Target, a DUF2922 domain-containing protein from Clostridium (possibly one domain of it): MEYSLSLVFLNTIGSKSALTITDVKQSISADEVKALMNLIIEKDFFLTSKGSFVKPYSAQLVQREVTKFEVK

Starting binder, a nanobody (VHH) of 118 residues: QVQLQESGGGLVQAGGSLRLSCAASGSTSGIIVTGWYRQAPGKEREFVAAINRYGRLEYADSVKGRFTISRDNAKNTVYLQMNSLKPEDTAVYYCAVYAYTEYWEDYWGQGTQVTVSS

Backbone model:
């Protein structure tokens, strides 16, 4: 099982920008996600063509299961 | 908890200049981004310029090279210097702040009219 966060922010242009963080733990809490999003906005880590992030919009924990087949 | 007062709008001929001011009062320490937006009649509000608390500047492509955003921290005031004004710059200009203290909030001014005649 692989888990990732899909984080959506409002930006300065008034549209939405998505950020995916891979390899997160299944047990990540809402408080941890809020703190991460606040840190991302506060530190202004991401400049996009749509501008800086200005506040959180939504967050999702996404579960991915991969089955690999041996075909050699 | 943040109050915004815009000033500096008016009527100006094409090629002229105006300087808009946005004075913030109240709980201003939580402000992360201050921006200018504009809305012409019958159009959606659009982004013009912003400054974040670290001094990073952002401009819409339509105003780059003509408009300059700046901040005076001692006065809690953000300015928009508008040079080489064109009739398409005619709009109501709004100041907005995005702030975080215990939760995220945005605050908007009432707007100031800028009219650029040909």
């Amino acid at each position: 099982m692989e888990y990732s966060l899909s984080l959506v922010f409002l930006n300065t242009i008034g549209s939405k920008s998505a950020l995916t963080i891979t390899d997160v733990k299944q047990s990540i809490s809402a408080d941890e996600v809020k703190a991460l999003m606040n840190l991302i906005i506060e530190k202004d880590f991401f400049l996009t063509s749509k501008g800086s992030f200005v506040k959180p919009y939504s967050a999702q924990l996404v579960q991915r299961e991969v089955t690999k087949f041996e075909v050699k | 908890q943040v109050q915004l007062q815009e000033s500096g709008g008016g009527l100006v001929q094409a090629g002229g200049s105006l300087r808009l001011s946005c004075a913030a009062s109240g709980s201003t320490s939580g402000i992360i981004v201050t921006g200018w937006y504009r809305q012409a009649p019958g159009k959606e509000r659009e982004f013009v310029a912003a400054i974040n608390r670290y001094g990073r500047l952002e401009y819409a492509d339509s105003v780059k090279g003509r408009f300059t955003i700046s901040r005076d921290n001692a006065k809690n005031t953000v300015y928009l210097q508008m040079n080489s004004l064109k009739p398409e710059d005619t709009a109501v200009y709004y100041c907005a702040v995005y702030a975080y203290t215990e939760y995220w909030e945005d605050y908007w001014g009432q707007g100031t009219q800028v009219t650029v005649s040909s």

The target site spans helical residues Asn38 and Ile41 to Lys43, a strand from Val54 to Pro56, and loops carrying Thr12, Asp44, Gly51 and Ser52. Numbering runs sequentially along each chain, without an antibody scheme. All structures and outcomes here are computed predictions, untested by experiment. Each candidate is made from the best design so far, the incumbent, and compared with it.

## Candidate 1

Q: What does p.Val33Gln do in the binder's CDR1?

A: Predicted affinity decreases. Val33 packs against target Val54, whereas the glutamine variant cannot be placed with confidence. A polar amide probably suits this hydrophobic neighbour poorly.

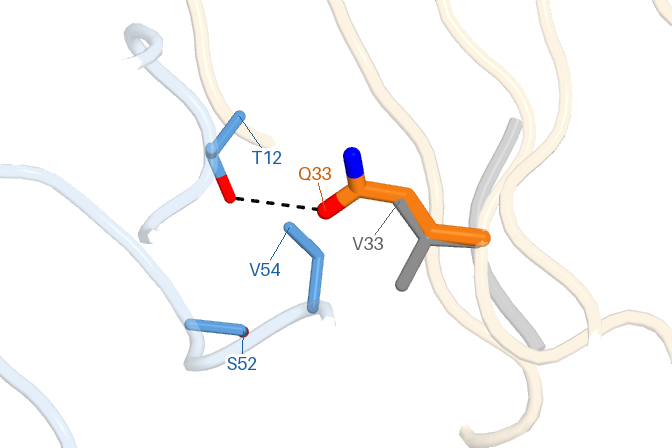
The p.Val33Gln mutation near target Thr12, Ser52 and Val54, with the old side chain gray, the new one orange and target residues blue. The close-ups each come from a single predicted structure, whose polar contacts are dashed; the description keeps to bonds found in a majority of the models.

## Candidate 2

Q: How does p.Tyr100Phe fare in CDR3?

A: It ranks about level, so the incumbent stays. Tyr100 hydrogen-bonds to and packs against target Asn38, which phenylalanine, lacking the hydroxyl, only grazes. That contact seems to contribute little.

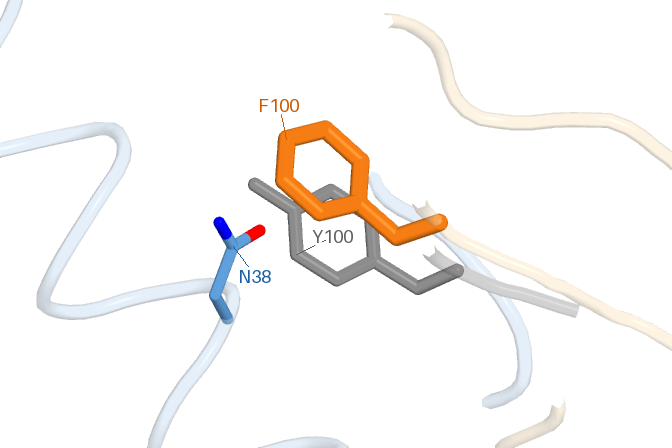
The p.Tyr100Phe mutation beside target Asn38.

## Candidate 3

Q: What follows from reversing a CDR2 charge with p.Glu58Lys?

A: The candidate scores below the incumbent. Glu58 lies against target Thr12 and Gly51 and hydrogen-bonds to the side chain and backbone of Ser52. Lysine leaves the binding geometry uncertain, perhaps because its amine cannot accept hydrogen bonds as a carboxylate does.

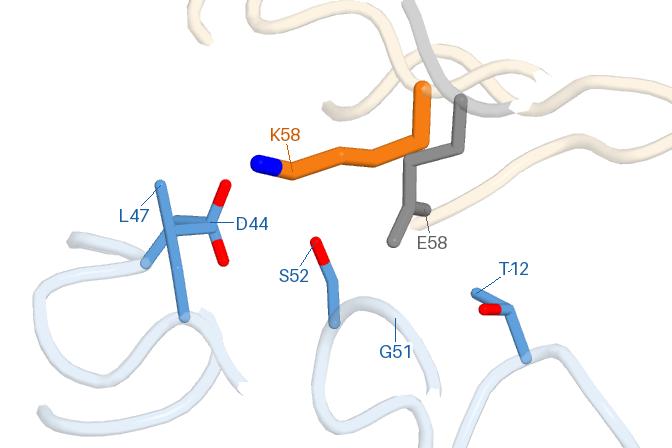
The p.Glu58Lys mutation with target Thr12, Gly51 and Ser52.

## Candidate 4

Q: What happens when p.Ile32Asn in CDR1 accompanies p.Tyr100Arg in CDR3?

A: Predicted affinity increases greatly, and this becomes the incumbent. Arg100 still packs against target Asn38 but trades the hydrogen bond there for a salt bridge to Glu42, which binder Arg53 gives up. Ile32 only brushes target Ile41, and Asn32 likewise brushes Ile41 and Glu42.

Elsewhere, binder Tyr54 gains contact with target Asp44, Arg56 with Ser52, and Tyr98 with Lys55. The new charge pairing is a plausible cause, but neither mutation is tested alone.

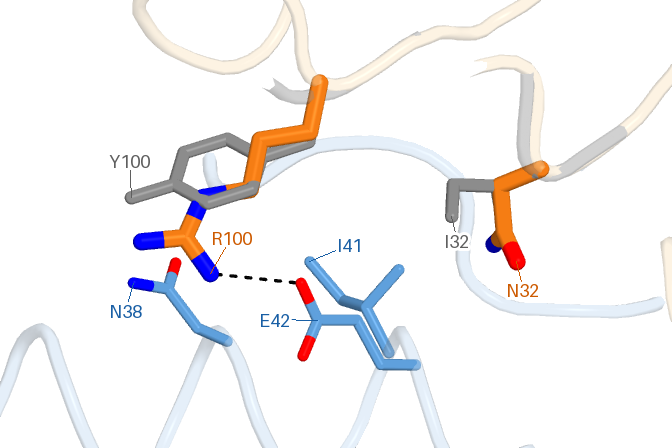
The p.Tyr100Arg and p.Ile32Asn mutations with target Asn38, Ile41 and Glu42.

## Candidate 5

Q: What is the effect of p.Arg100His at that same CDR3 position?

A: The predicted effect is negative. Histidine keeps the packing on target Asn38, but a hydrogen bond replaces the salt bridge to Glu42. Since histidine is shorter and mostly neutral, arginine's charge and reach probably matter.

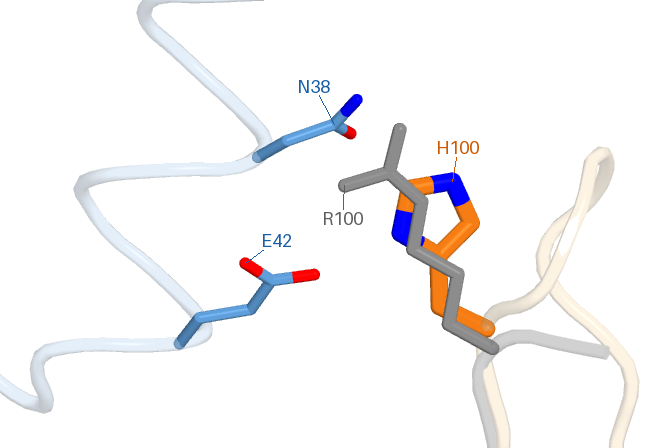
The p.Arg100His mutation with target Asn38 and Glu42.

## Candidate 6

Q: Further along CDR3, what does p.Trp104Arg bring?

A: It ranks far lower. Trp104 hydrogen-bonds to target Asn38 and rests against Ile41, Glu42, Lys55 and Pro56, linking helix and strand. No reliable arrangement emerges with arginine, which probably cannot replace the broad indole surface and may be repelled by Lys55.

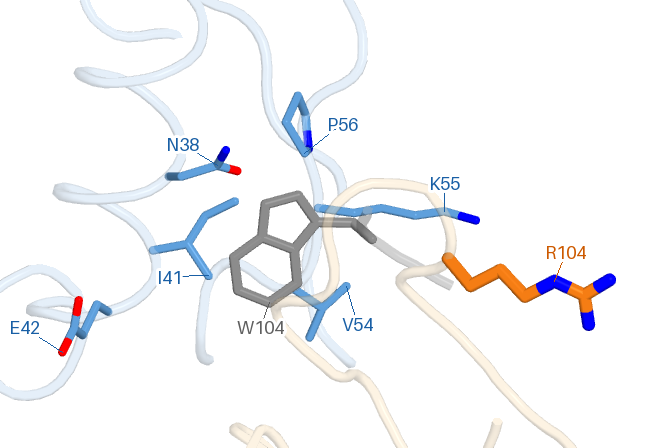
The p.Trp104Arg mutation among target Asn38, Ile41, Glu42, Lys55 and Pro56.

## Candidate 7

Q: How does p.Asn52Arg in CDR2 compare?

A: It scores above the incumbent and replaces it. Asn52 hydrogen-bonds to target Asp44. Arginine packs against Asp44, forms a salt bridge with it, and hydrogen-bonds to target Ser52 and the backbones of Ile41 and Phe53. Its long, donor-rich side chain seems to suit this cluster of oxygens, outweighing binder Tyr54's lost contacts with target Glu42 and Lys43.

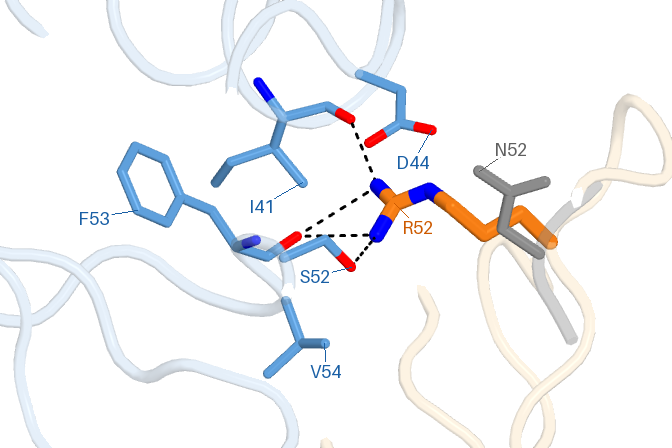
The p.Asn52Arg mutation with target Ile41, Asp44, Ser52 and Phe53.

## Candidate 8

Q: What comes of a small polar residue in CDR2, through p.Glu58Thr?

A: Predicted affinity decreases sharply. In the incumbent, Glu58 hydrogen-bonds to both target Thr12 and Ser52, while threonine, probably too short, holds no lasting contact. Binder Arg56 also loses its bond to target Ser52, and its added contacts with Asp44 and Leu47 do not appear to compensate.

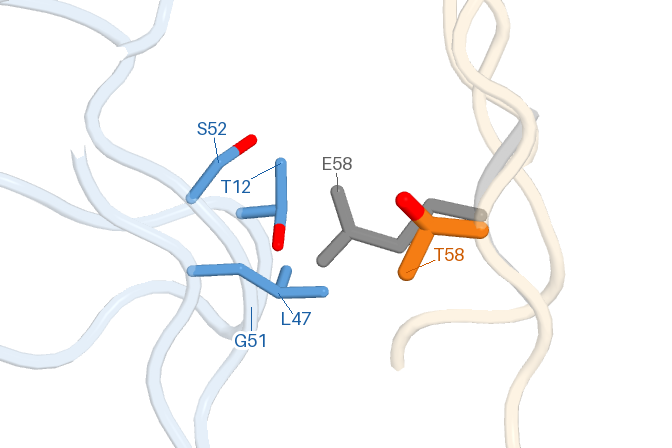
The p.Glu58Thr mutation near target Thr12, Leu47, Gly51 and Ser52.

## Candidate 9

Q: What does p.Gly30Ser do in CDR1?

A: The predicted effect is about neutral, and the mutation is not kept. Neither residue touches the target consistently. Binder Glu58 loses its packing on target Thr12 but keeps its hydrogen bonds, at no evident cost.

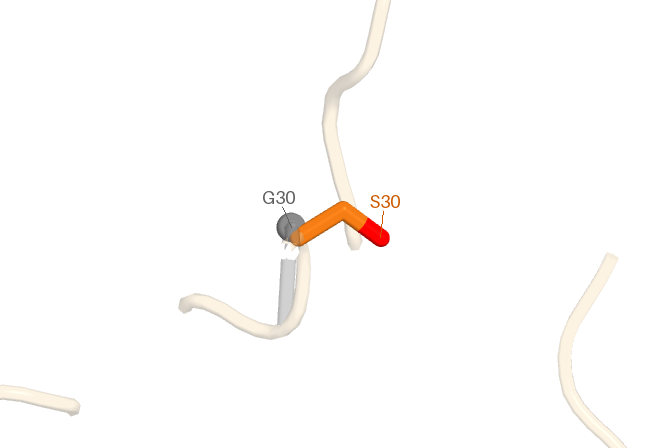
The p.Gly30Ser mutation, with no target residue close enough to be drawn.

## Candidate 10

Q: And an aromatic residue in CDR2, through p.Glu58Tyr?

A: This is computed to be strongly unfavorable. Tyrosine hydrogen-bonds to target Asp44 and packs against Leu47, Gly51 and Ser52. However, glutamate's hydrogen bonds to Thr12 and Ser52 disappear, as does binder Arg56's bond to Ser52. That particular polar network seems to be worth more than the new packing.

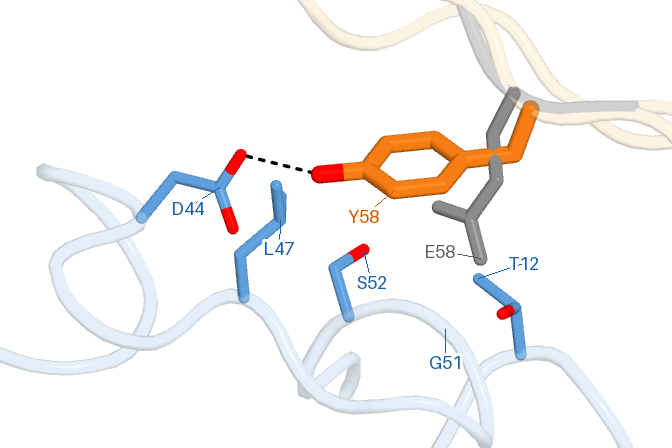
The p.Glu58Tyr mutation with target Thr12, Asp44, Leu47, Gly51 and Ser52.

## Candidate 11

Q: Where does p.Tyr98Pro, near the start of CDR3, rank?

A: It ranks far below the incumbent. Both residues pack against target Val54 and Lys55, so those contacts do not explain the result. Proline may distort the CDR3 backbone, which would fit binder Arg100 losing its salt bridge to target Glu42 and Trp104 losing its packing there.

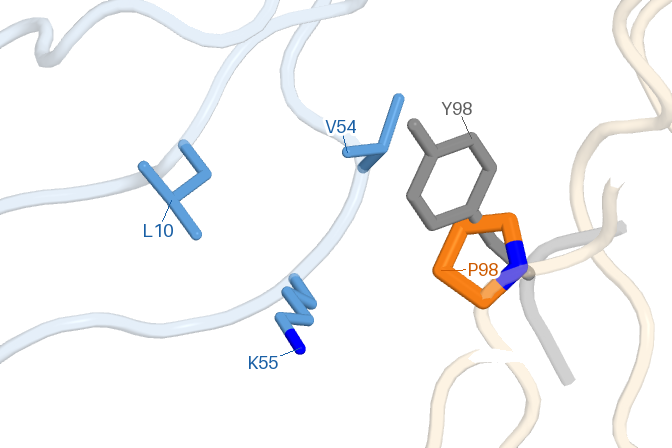
The p.Tyr98Pro mutation near target Leu10, Val54 and Lys55.

## Candidate 12

Q: How does p.Tyr98Phe fare at the same position?

A: Predicted affinity is essentially unchanged, and Tyr98 stays. Phenylalanine keeps the packing on target Val54 but not on Lys55. The ring appears sufficient without its hydroxyl.

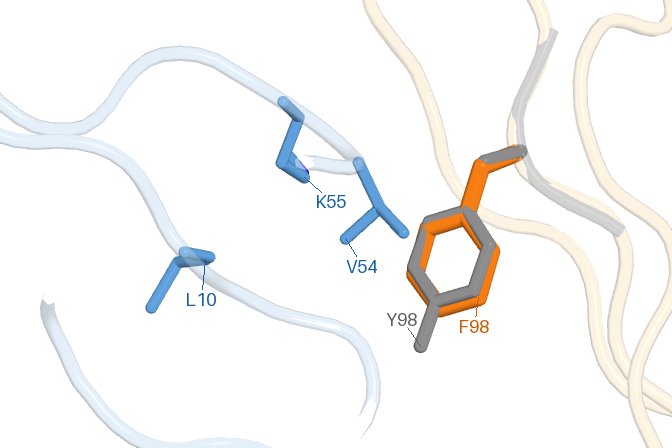
The p.Tyr98Phe mutation near target Leu10, Val54 and Lys55.

## Candidate 13

Q: What results from combining p.Glu58Ser in CDR2 with p.Tyr98Trp in CDR3?

A: The pair scores far below the incumbent. Tryptophan lies against target Val54 and Lys55 as tyrosine does, while serine keeps none of glutamate's contacts with Thr12 and Ser52. The resemblance to p.Glu58Thr points toward position 58, although tryptophan's own effect remains unknown.

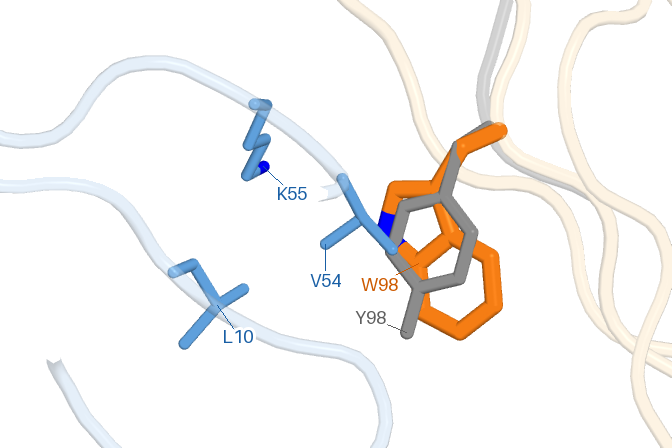
The p.Tyr98Trp mutation of this pair near target Leu10, Val54 and Lys55.

## Candidate 14

Q: Back in CDR1, what does p.Val33Phe do?

A: The predicted effect is positive, making this the new incumbent. Phenylalanine retains valine's packing on target Val54 and also reaches Thr12, while binder Arg52 gains packing on target Ser52. Read alongside the glutamine result, this suggests a space that rewards hydrophobic bulk.

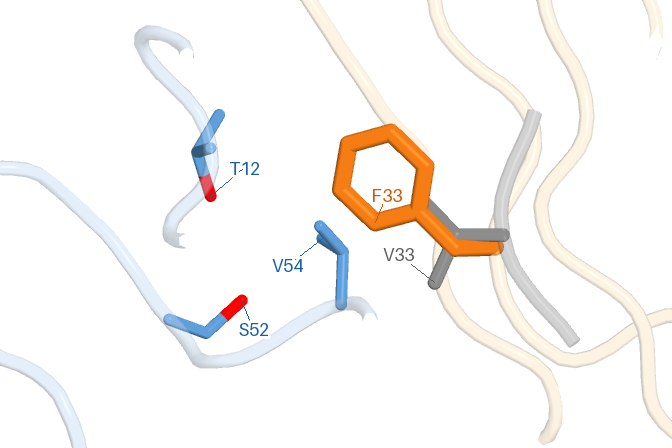
The p.Val33Phe mutation with target Thr12, Ser52 and Val54.

## Candidate 15

Q: How do p.Arg52Ser and p.Glu58Tyr fare together in CDR2?

A: Predicted affinity decreases steeply. Serine only grazes target Asp44, losing arginine's salt bridge and hydrogen bonds. Tyr58 packs against target Leu47, Gly51 and Ser52 and hydrogen-bonds to the last, but loses glutamate's contact with Thr12.

Binder Asn32, Tyr54 and Arg56 gain hydrogen bonds to the target backbone, apparently without making up the difference. Tyr58 is already unfavorable alone, so serine's share is uncertain.

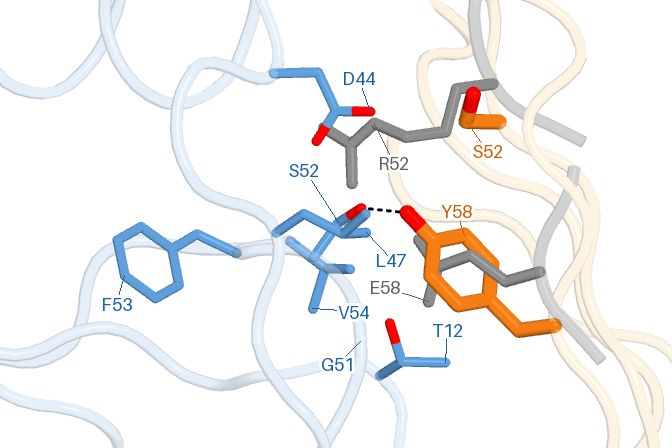
The p.Glu58Tyr and p.Arg52Ser mutations with target Thr12, Asp44, Leu47, Gly51 and Ser52.

## Candidate 16

Q: What about p.Asn32Leu in CDR1 with p.Arg52Thr in CDR2?

A: The combination is computed to be highly unfavorable. In the incumbent, Asn32 rests against target Glu42, and Arg52 engages Ile41, Asp44, Ser52 and Phe53. The double mutant has no dependable placement on the target. Losing arginine's reach and charge is a likely cause, though leucine beside an acidic residue may contribute.

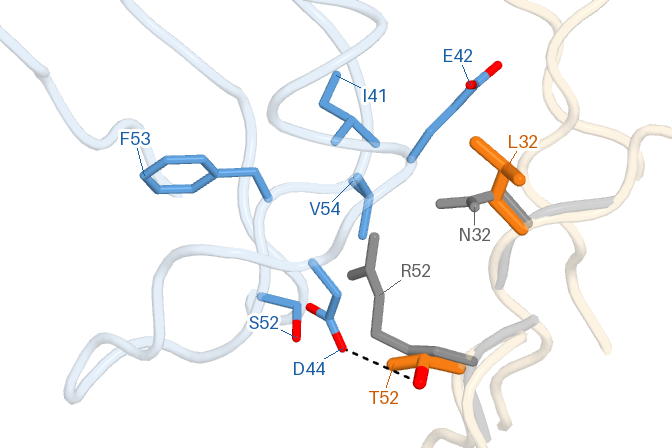
The p.Arg52Thr and p.Asn32Leu mutations with target Ile41, Glu42, Asp44, Ser52 and Phe53.

## The resulting design

The best design overall is candidate 14, carrying p.Ile32Asn, p.Val33Phe, p.Asn52Arg and p.Tyr100Arg. It ranks far higher than the starting nanobody, and its interface is predicted with confidence.

Its sequence is: QVQLQESGGGLVQAGGSLRLSCAASGSTSGINFTGWYRQAPGKEREFVAAIRRYGRLEYADSVKGRFTISRDNAKNTVYLQMNSLKPEDTAVYYCAVYARTEYWEDYWGQGTQVTVSS

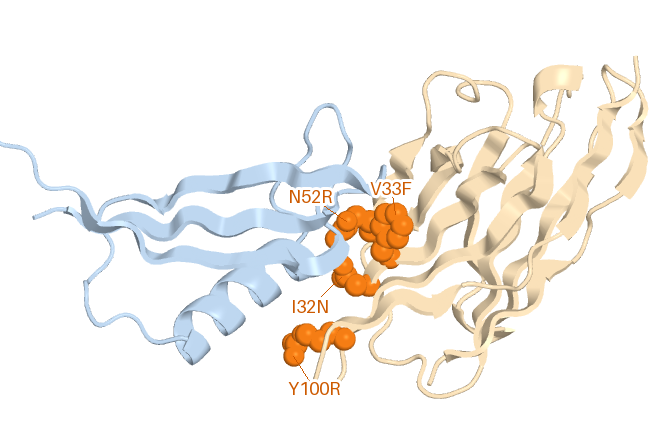
The whole final complex, with the target pale blue, the binder pale orange and side chains that differ from the start as orange spheres.

## What this target wants

The predictions favor arginines facing the target's acidic residues: binder Arg52 at Asp44 and the neighbouring backbone oxygens, and Arg100 at Glu42. They also favor glutamate at binder position 58, hydrogen-bonding to target Thr12 and Ser52. Every replacement tried there ranks lower, alone or in a pair.

Around the target's strand, the predictions favor aromatic side chains: Phe33 between target Thr12 and Val54, tyrosine or phenylalanine at 98 against Val54, and Trp104 spanning Ile41 to Pro56.

Other binder contacts are present in the final model but never tested by mutation. Framework Tyr37 and Phe47 meet the target's Thr12 loop, Arg56 pairs with target Asp44, and Asp106 with Lys55. Asn32 is never assessed alone, and position 30 appears indifferent to serine.

The predictions argue against glutamine at 33, proline at 98, histidine at 100, arginine at 104 and, less certainly, short side chains at 52. Positive charge is predicted to help where it meets an acidic partner, but not at the expense of Glu58's hydrogen bonds or Trp104's packing.